# Nanobody mutations against the B5 domain of a phenylalanine–tRNA ligase

The surface covered by this nanobody combined an acidic stretch of loop and helix with a patch of aromatic and aliphatic side chains, mostly near the chain's C-terminus. It belonged to the B5 domain of the phenylalanine–tRNA ligase beta subunit from Mycoplasmopsis pulmonis. All structures and outcomes here were predicted by a model, and none came from experiment.

Target sequence: DKKESFNFVWEDLNKFLNTDVKKMPHFNRVLKSLNILGFEFKDNKVYLPTYRHDIEHVQDILEEFLRFYGYENLVF

Starting nanobody: QLQLVESGGGLVQAGGSLRLSCTASGSTLLMGWFRQGPGKEREFVAVIFVSSGRTYYVDSVKGRFTISRDNAKNTLYLQMNSLKSEDTAVYYCAAKTLEDLAQGYWGKGTRVTVSS

Backbone model:
Amino acid sequence: DKKESFNFVWEDLNKFLNTDVKKMPHFNRVLKSLNILGFEFKDNKVYLPTYRHDIEHVQDILEEFLRFYGYENLVF
Amino acid sequence: QLQLVESGGGLVQAGGSLRLSCTASGSTLLMGWFRQGPGKEREFVAVIFVSSGRTYYVDSVKGRFTISRDNAKNTLYLQMNSLKSEDTAVYYCAAKTLEDLAQGYWGKGTRVTVSS
């Protein structure tokens, strides 16, 4: 049952989204969806569901966040 | 400075196909396609995350367009099938790198015209 983890703060996503991600509309709903899938965000780390071996970097968390929020919010 | 060069645009009849290419001059974190039709704002078409290979599409192109990447050539592709007149636009390649996450890079665009 040991979850893998890596350093992560929500501010790591701000550059991808060109906004303070924690202040985005519906942030808490997306966070809840990620929690239901087995992600935990605490102590400046993300803890991964045990079945996800494909998640290694901040950009992978961006993918998961956008899956629920909407990938049309990417800013280039 | 990352450079992106698109190619493959052209004139095609409705129902036809085109394959767009975009060659990047260096390593990328994620790459995507955007388009701007006549009198419209630039809109998202598709994105690929380089590390995971996952892709995402705007609903209007799902099942018709396929984004892909050849990692050895640093080349992004967009296979466009079952083209419709509303797909007429200038298509832009876009990318972000790990070196500067705040900076987005854009190509000059390649024009796609779909005739009825």

Numbering runs sequentially along each chain, without an antibody scheme. Each mutant was built on and compared with the reference, the best design up to that point, and its mutations were discarded unless stated otherwise.

Mutant 1. F49Y, in the binder's second complementarity-determining region (CDR2), lowered predicted affinity. Phe49 had rested against target Glu63, whereas the tyrosine version could not be placed reliably. The site may have had little room for an added hydroxyl.

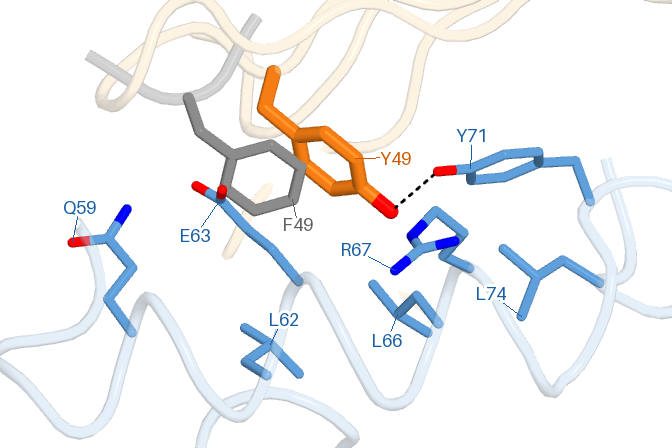
F49Y near target Leu62, Glu63 and Tyr71, with the old side chain gray, the new one orange and target residues blue. In every panel, a dashed line is a polar contact in that particular model; the description keeps to bonds found in a majority of the models.

Mutant 2. K96A, in CDR3, left predicted affinity about the same. Lys96 had hydrogen-bonded to the backbone of target Val75 and lain against target Phe76, which alanine only grazed. The binder shifted, loosening CDR1 while its Phe34 and Val47 reached target Tyr71, perhaps in compensation.

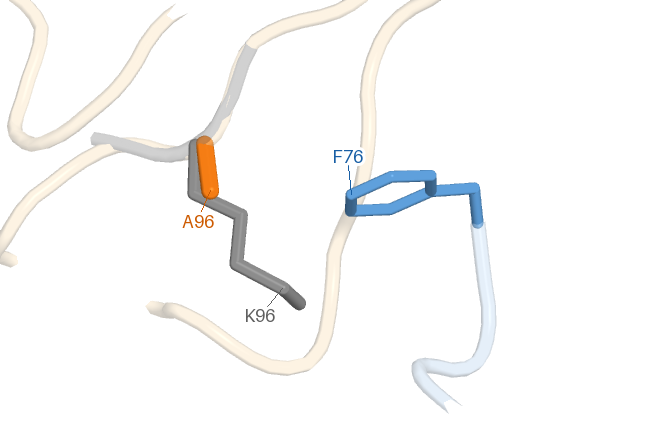
K96A beside target Phe76, with the old binder overlaid on the new pose.

Mutant 3. With L101E in CDR3, predicted affinity was essentially unchanged. Glutamate kept leucine's contacts with target Lys15 and Phe16 and added a salt bridge to that lysine. The cost of stripping water from the charges may have cancelled the benefit.

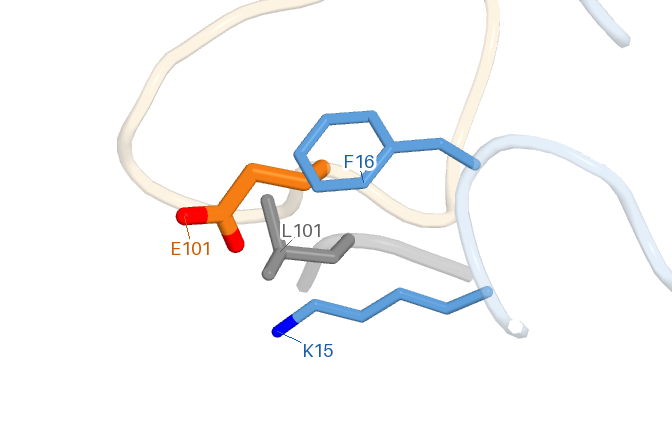
L101E beside target Lys15 and Phe16.

Mutant 4. R54D in CDR2 and G104V in CDR3 together gave lower predicted affinity. Binder Arg54 had formed salt bridges with target Asp54, Glu63 and Glu64, while Gly104 had just brushed target Phe76. No dependable binding arrangement emerged. Repulsion between acids was a plausible cause, though the valine could have contributed.

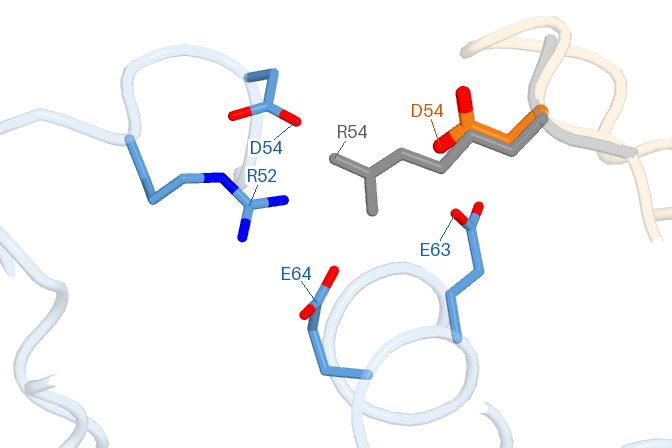
R54D overlaid on the reference pose, near target Asp54, Glu63 and Glu64.

Mutant 5. Predicted affinity was lower for V47Q, at the base of CDR2, combined with R54N. Neutral amides replaced both a hydrophobic contact with target Leu74 and a positive charge facing the target's acids. The modelled complex was uncertain, and either loss could have been responsible.

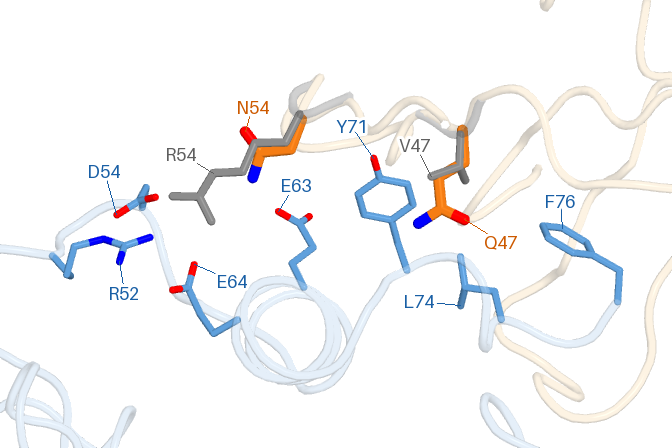
V47Q and R54N overlaid on the reference pose, near target Asp54, Glu63 and Leu74.

Mutant 6. L30I in CDR1 with S52R in CDR2 gave higher predicted affinity, and both entered the reference. Ile30 kept leucine's contacts with target Phe16, Leu74 and Phe76. Ser52 had hydrogen-bonded to target Glu63; arginine formed salt bridges with target Asp54, Asp60, Glu63 and Glu64, despite lying near the target's own Arg52. Binder Arg54 gave up its bridges to target Asp54 and Glu64. Better charge pairing probably helped, although neither mutation was tested alone.

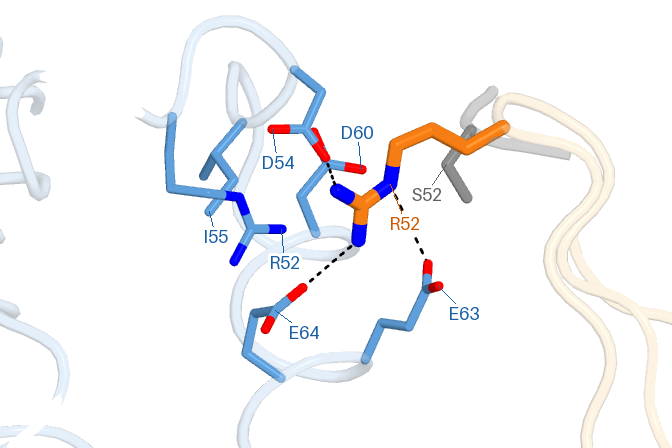
S52R among target Arg52, Asp54, Asp60, Glu63 and Glu64.

Mutant 7. S51R, in CDR2, raised predicted affinity and was carried forward. Serine had scarcely reached target Asp60. Arginine made salt bridges with target Glu56 and Asp60, lay against target His57 and hydrogen-bonded to the backbone of target Asp54. Its length and charge apparently suited acids that serine had left unpaired.

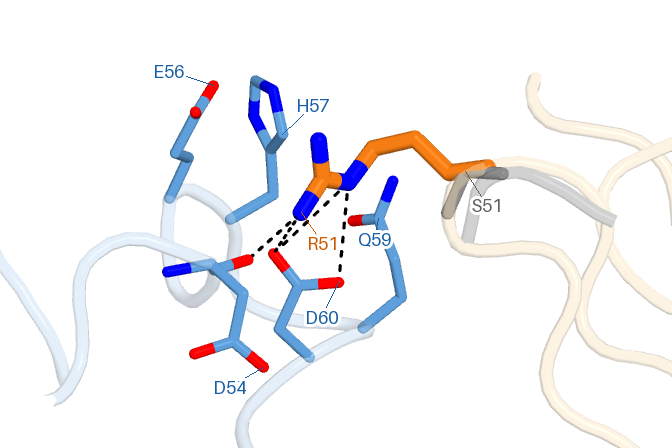
S51R near target Asp54, Glu56, His57 and Asp60.

Mutant 8. The reversions I30L and R52S lowered predicted affinity. Leu30 touched target Leu74 and Phe76 but missed target Phe16, and Ser52 offered a hydrogen bond to target Glu63 in place of the salt bridges. The earlier pair therefore still seemed useful alongside binder Arg51.

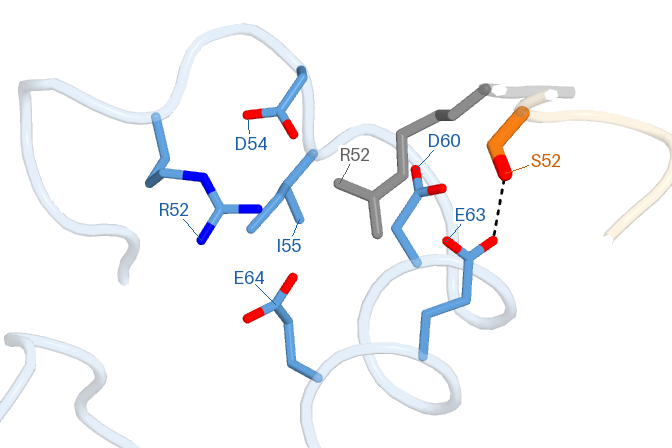
R52S near target Asp54, Asp60, Glu63 and Glu64.

Mutant 9. Pairing R52S with K96R led to lower predicted affinity. Arg96 preserved lysine's contacts and added a hydrogen bond to the backbone of target Lys15. Ser52 again forfeited the salt bridges, which looked the likelier cause because the previous mutant shared that loss.

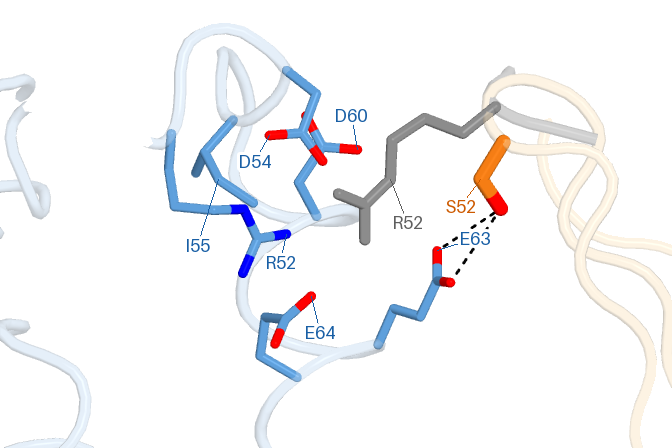
R52S with target Arg52, Asp60 and Glu63.

Mutant 10. Predicted affinity was much lower with R51I and R52S. Ile51 merely skimmed target Gln59, and Ser52 hydrogen-bonded to target Glu63. Neither could pair charges with the acidic patch, and the steeper fall suggested that binder Arg51 contributed beyond its neighbor.

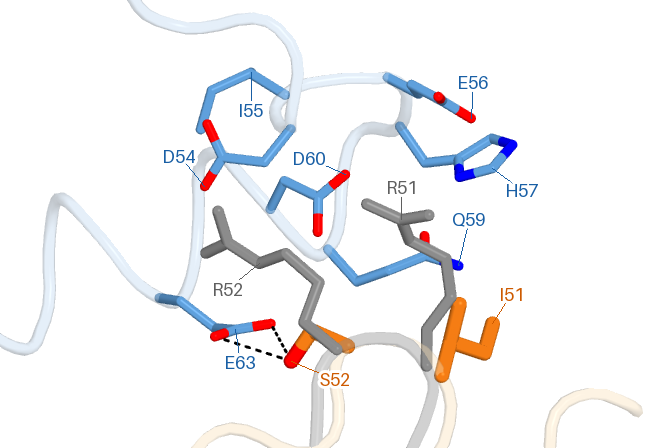
R51I and R52S near target Glu56, Gln59, Asp60 and Glu63.

Mutant 11. I30E with R52N sharply lowered predicted affinity. The model found no convincing placement for this binder. Glutamate put a charge where Ile30 had nestled among target Phe16, Leu74 and Phe76, while asparagine removed one facing the acids. Both were plausible mismatches.

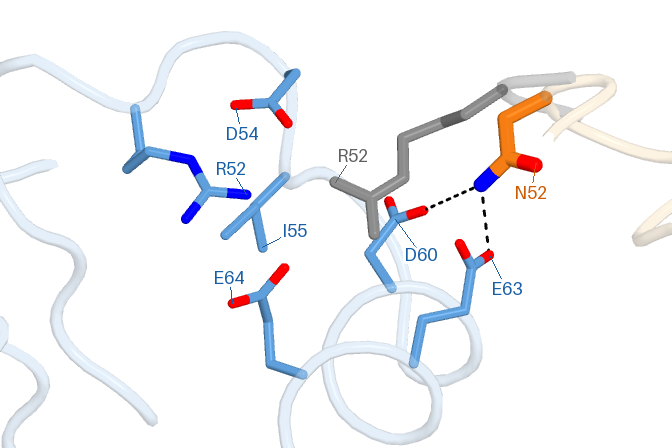
R52N near target Asp54, Asp60, Glu63 and Glu64.

Mutant 12. T55A, at the end of CDR2, gave much higher predicted affinity and joined the reference. Neither threonine nor alanine touched the target consistently, so direct contacts did not explain the gain. Elsewhere, binder Val47, Phe49 and Leu101 picked up target Leu74, Leu62 and Lys15, respectively. The smaller side chain may have let the loop settle differently.

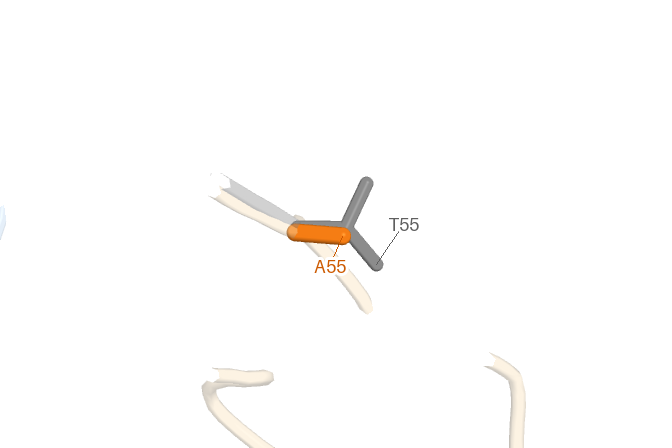
T55A, with no target residue close enough to be drawn.

Mutant 13. R51K made predicted affinity much lower. Lysine kept the salt bridges and backbone hydrogen bond but no longer lay snugly against target Glu56 and His57. Binder Ile30, Val47 and Phe49 also lost hydrophobic contacts. Arginine's broad, flat guanidinium group seemed to supply a fit that charge alone could not.

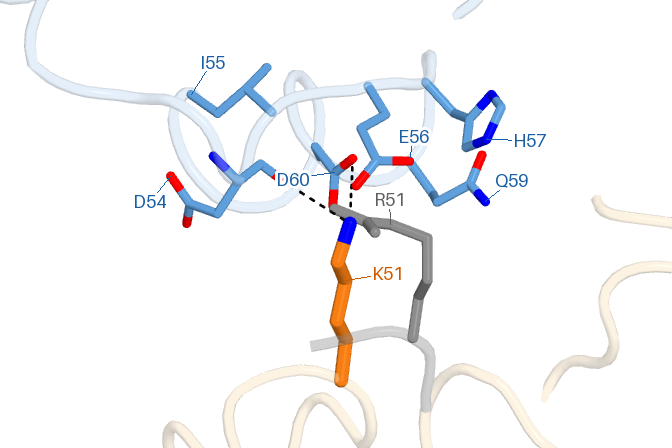
R51K near target Glu56, His57 and Asp60.

Mutant 14. For F49Y with R51K, predicted affinity was far lower. Phe49 had touched target Leu62, Glu63, Tyr71 and Leu74; tyrosine retained only the glutamate. Lys51 kept just the bridge to target Asp60. Because R51K alone had caused a large drop, tyrosine's share was unclear.

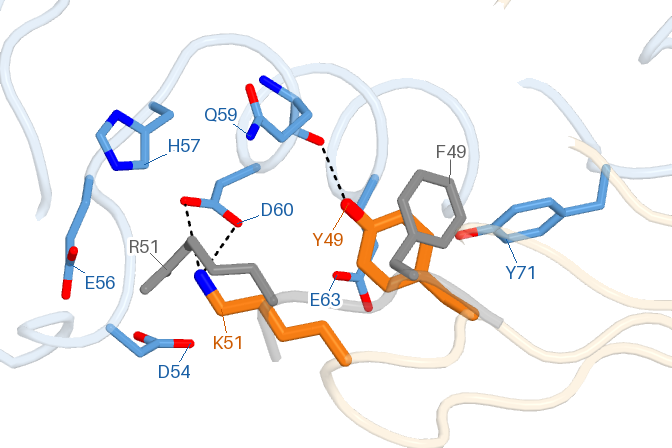
F49Y and R51K near target Glu56, Asp60, Glu63 and Tyr71.

Mutant 15. F49H and R51L together gave much lower predicted affinity. No trustworthy complex was available to inspect. Histidine made a largely hydrophobic contact more polar, and leucine could not form salt bridges with target Glu56 or Asp60, so either might have hurt.

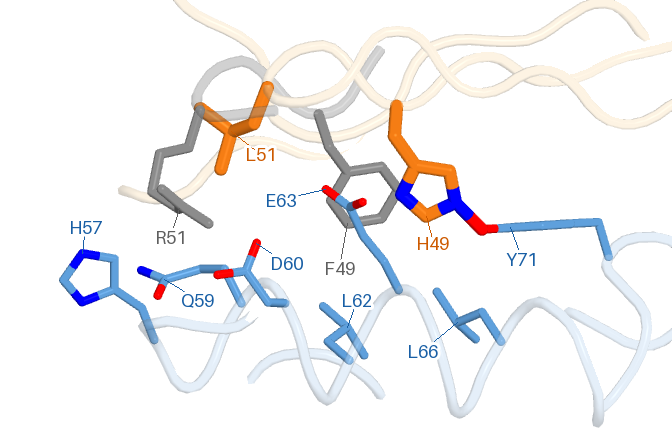
F49H and R51L near target His57, Asp60, Leu62 and Tyr71.

Mutant 16. Predicted affinity fell with L101I. Isoleucine, like leucine, leaned on target Lys15 and Phe16, although binder Arg52 lost its hydrogen bond to the backbone of target Asp60. The local contacts offered no clear explanation.

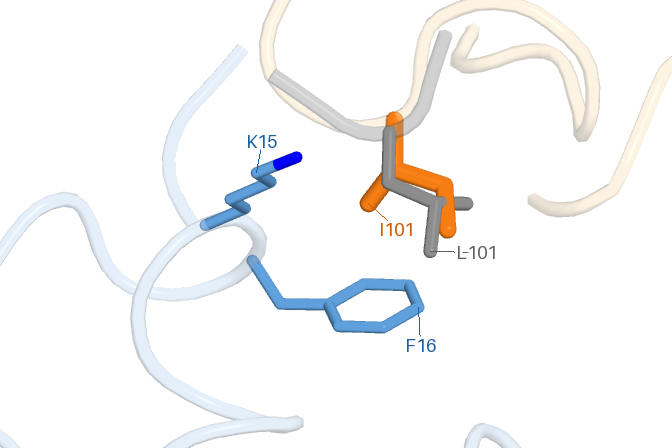
L101I beside target Lys15 and Phe16.

Mutant 17. R52L with Y56W, just beyond CDR2, left predicted affinity far lower. Leu52 touched target Asp54 but made no salt bridges. Trp56 traded tyrosine's hydrogen bond with target Glu63 for one with target Tyr71 and reached target Arg67. The lost charge fitted earlier results at binder position 52, but tryptophan's effect could not be separated.

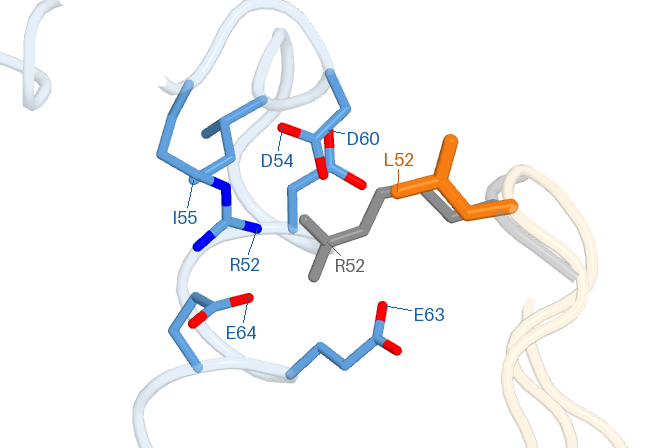
R52L near target Asp54, Asp60, Glu63 and Glu64.

Mutant 18. K96M greatly lowered predicted affinity. Methionine stayed against target Phe76 but lost lysine's contact with target Phe16 and its hydrogen bond to the backbone of target Val75. Alanine had been tolerated in the starting design, so the cost of losing lysine may have depended on whether the binder could shift to compensate.

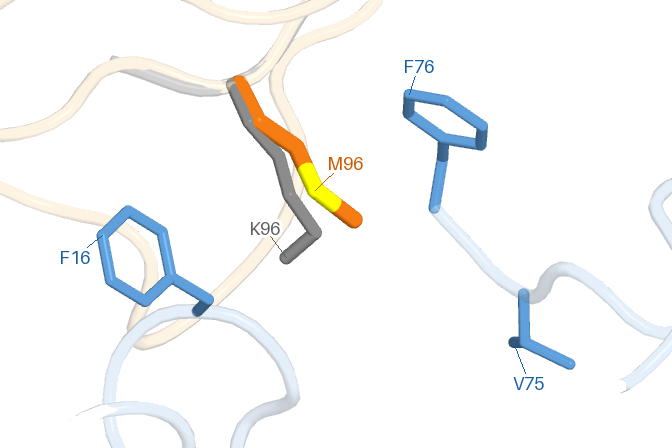
K96M near target Phe16, Val75 and Phe76, with the old binder overlaid on the new pose.

Mutant 19. V47L plus F49I produced much lower predicted affinity. Leu47 met target Tyr71 instead of Leu74, and Ile49 kept target Glu63 while losing the ring's hydrophobic partners. Both replacements were nonpolar, suggesting that shape mattered too.

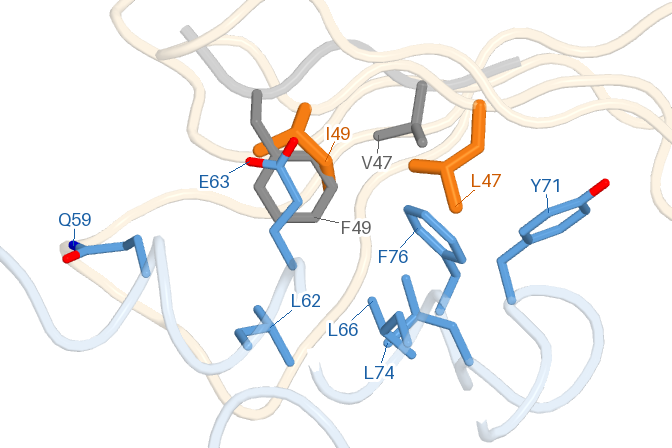
V47L and F49I near target Leu62, Glu63, Tyr71 and Leu74.

The best design overall was mutant 12, carrying L30I, S51R, S52R and T55A. Its predicted affinity was much higher than the starting nanobody's, and its interface was modelled with confidence.

Final sequence: QLQLVESGGGLVQAGGSLRLSCTASGSTLIMGWFRQGPGKEREFVAVIFVRRGRAYYVDSVKGRFTISRDNAKNTLYLQMNSLKSEDTAVYYCAAKTLEDLAQGYWGKGTRVTVSS

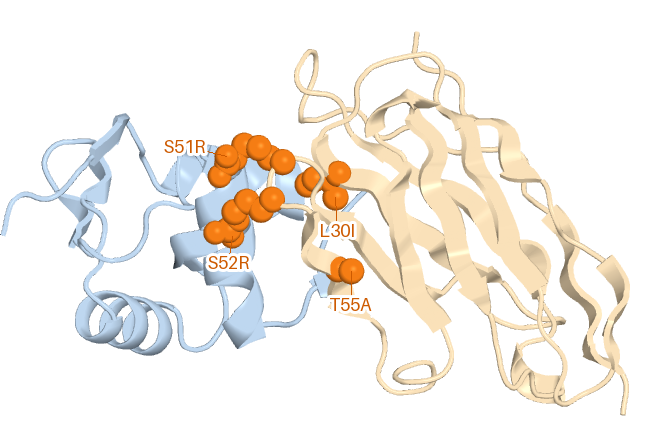
The whole final complex, with the target pale blue, the binder pale orange and side chains that differ from the start as orange spheres.

Against this target's acidic patch, the predictions favored arginines at binder positions 51, 52 and 54, together engaging target Asp54, Glu56, Asp60, Glu63 and Glu64. They also favored alanine over threonine at binder position 55, outside the direct contacts.

Over the hydrophobic patch, they favored closely fitting nonpolar and aromatic side chains: binder Ile30 against target Phe16, Leu74 and Phe76, binder Val47 against target Leu74, and binder Phe49 against target Leu62 and Tyr71. Binder Tyr56, Lys96 and Leu101 supported this surface, as did the unmutated Phe34, Phe44 and Trp106.

The predictions argued against lysine at binder position 51, tyrosine at 49, methionine at 96 and isoleucine at 101, however modest those changes looked. Combinations that removed a CDR2 arginine or put polar groups against the hydrophobic patch also consistently had lower predicted affinity.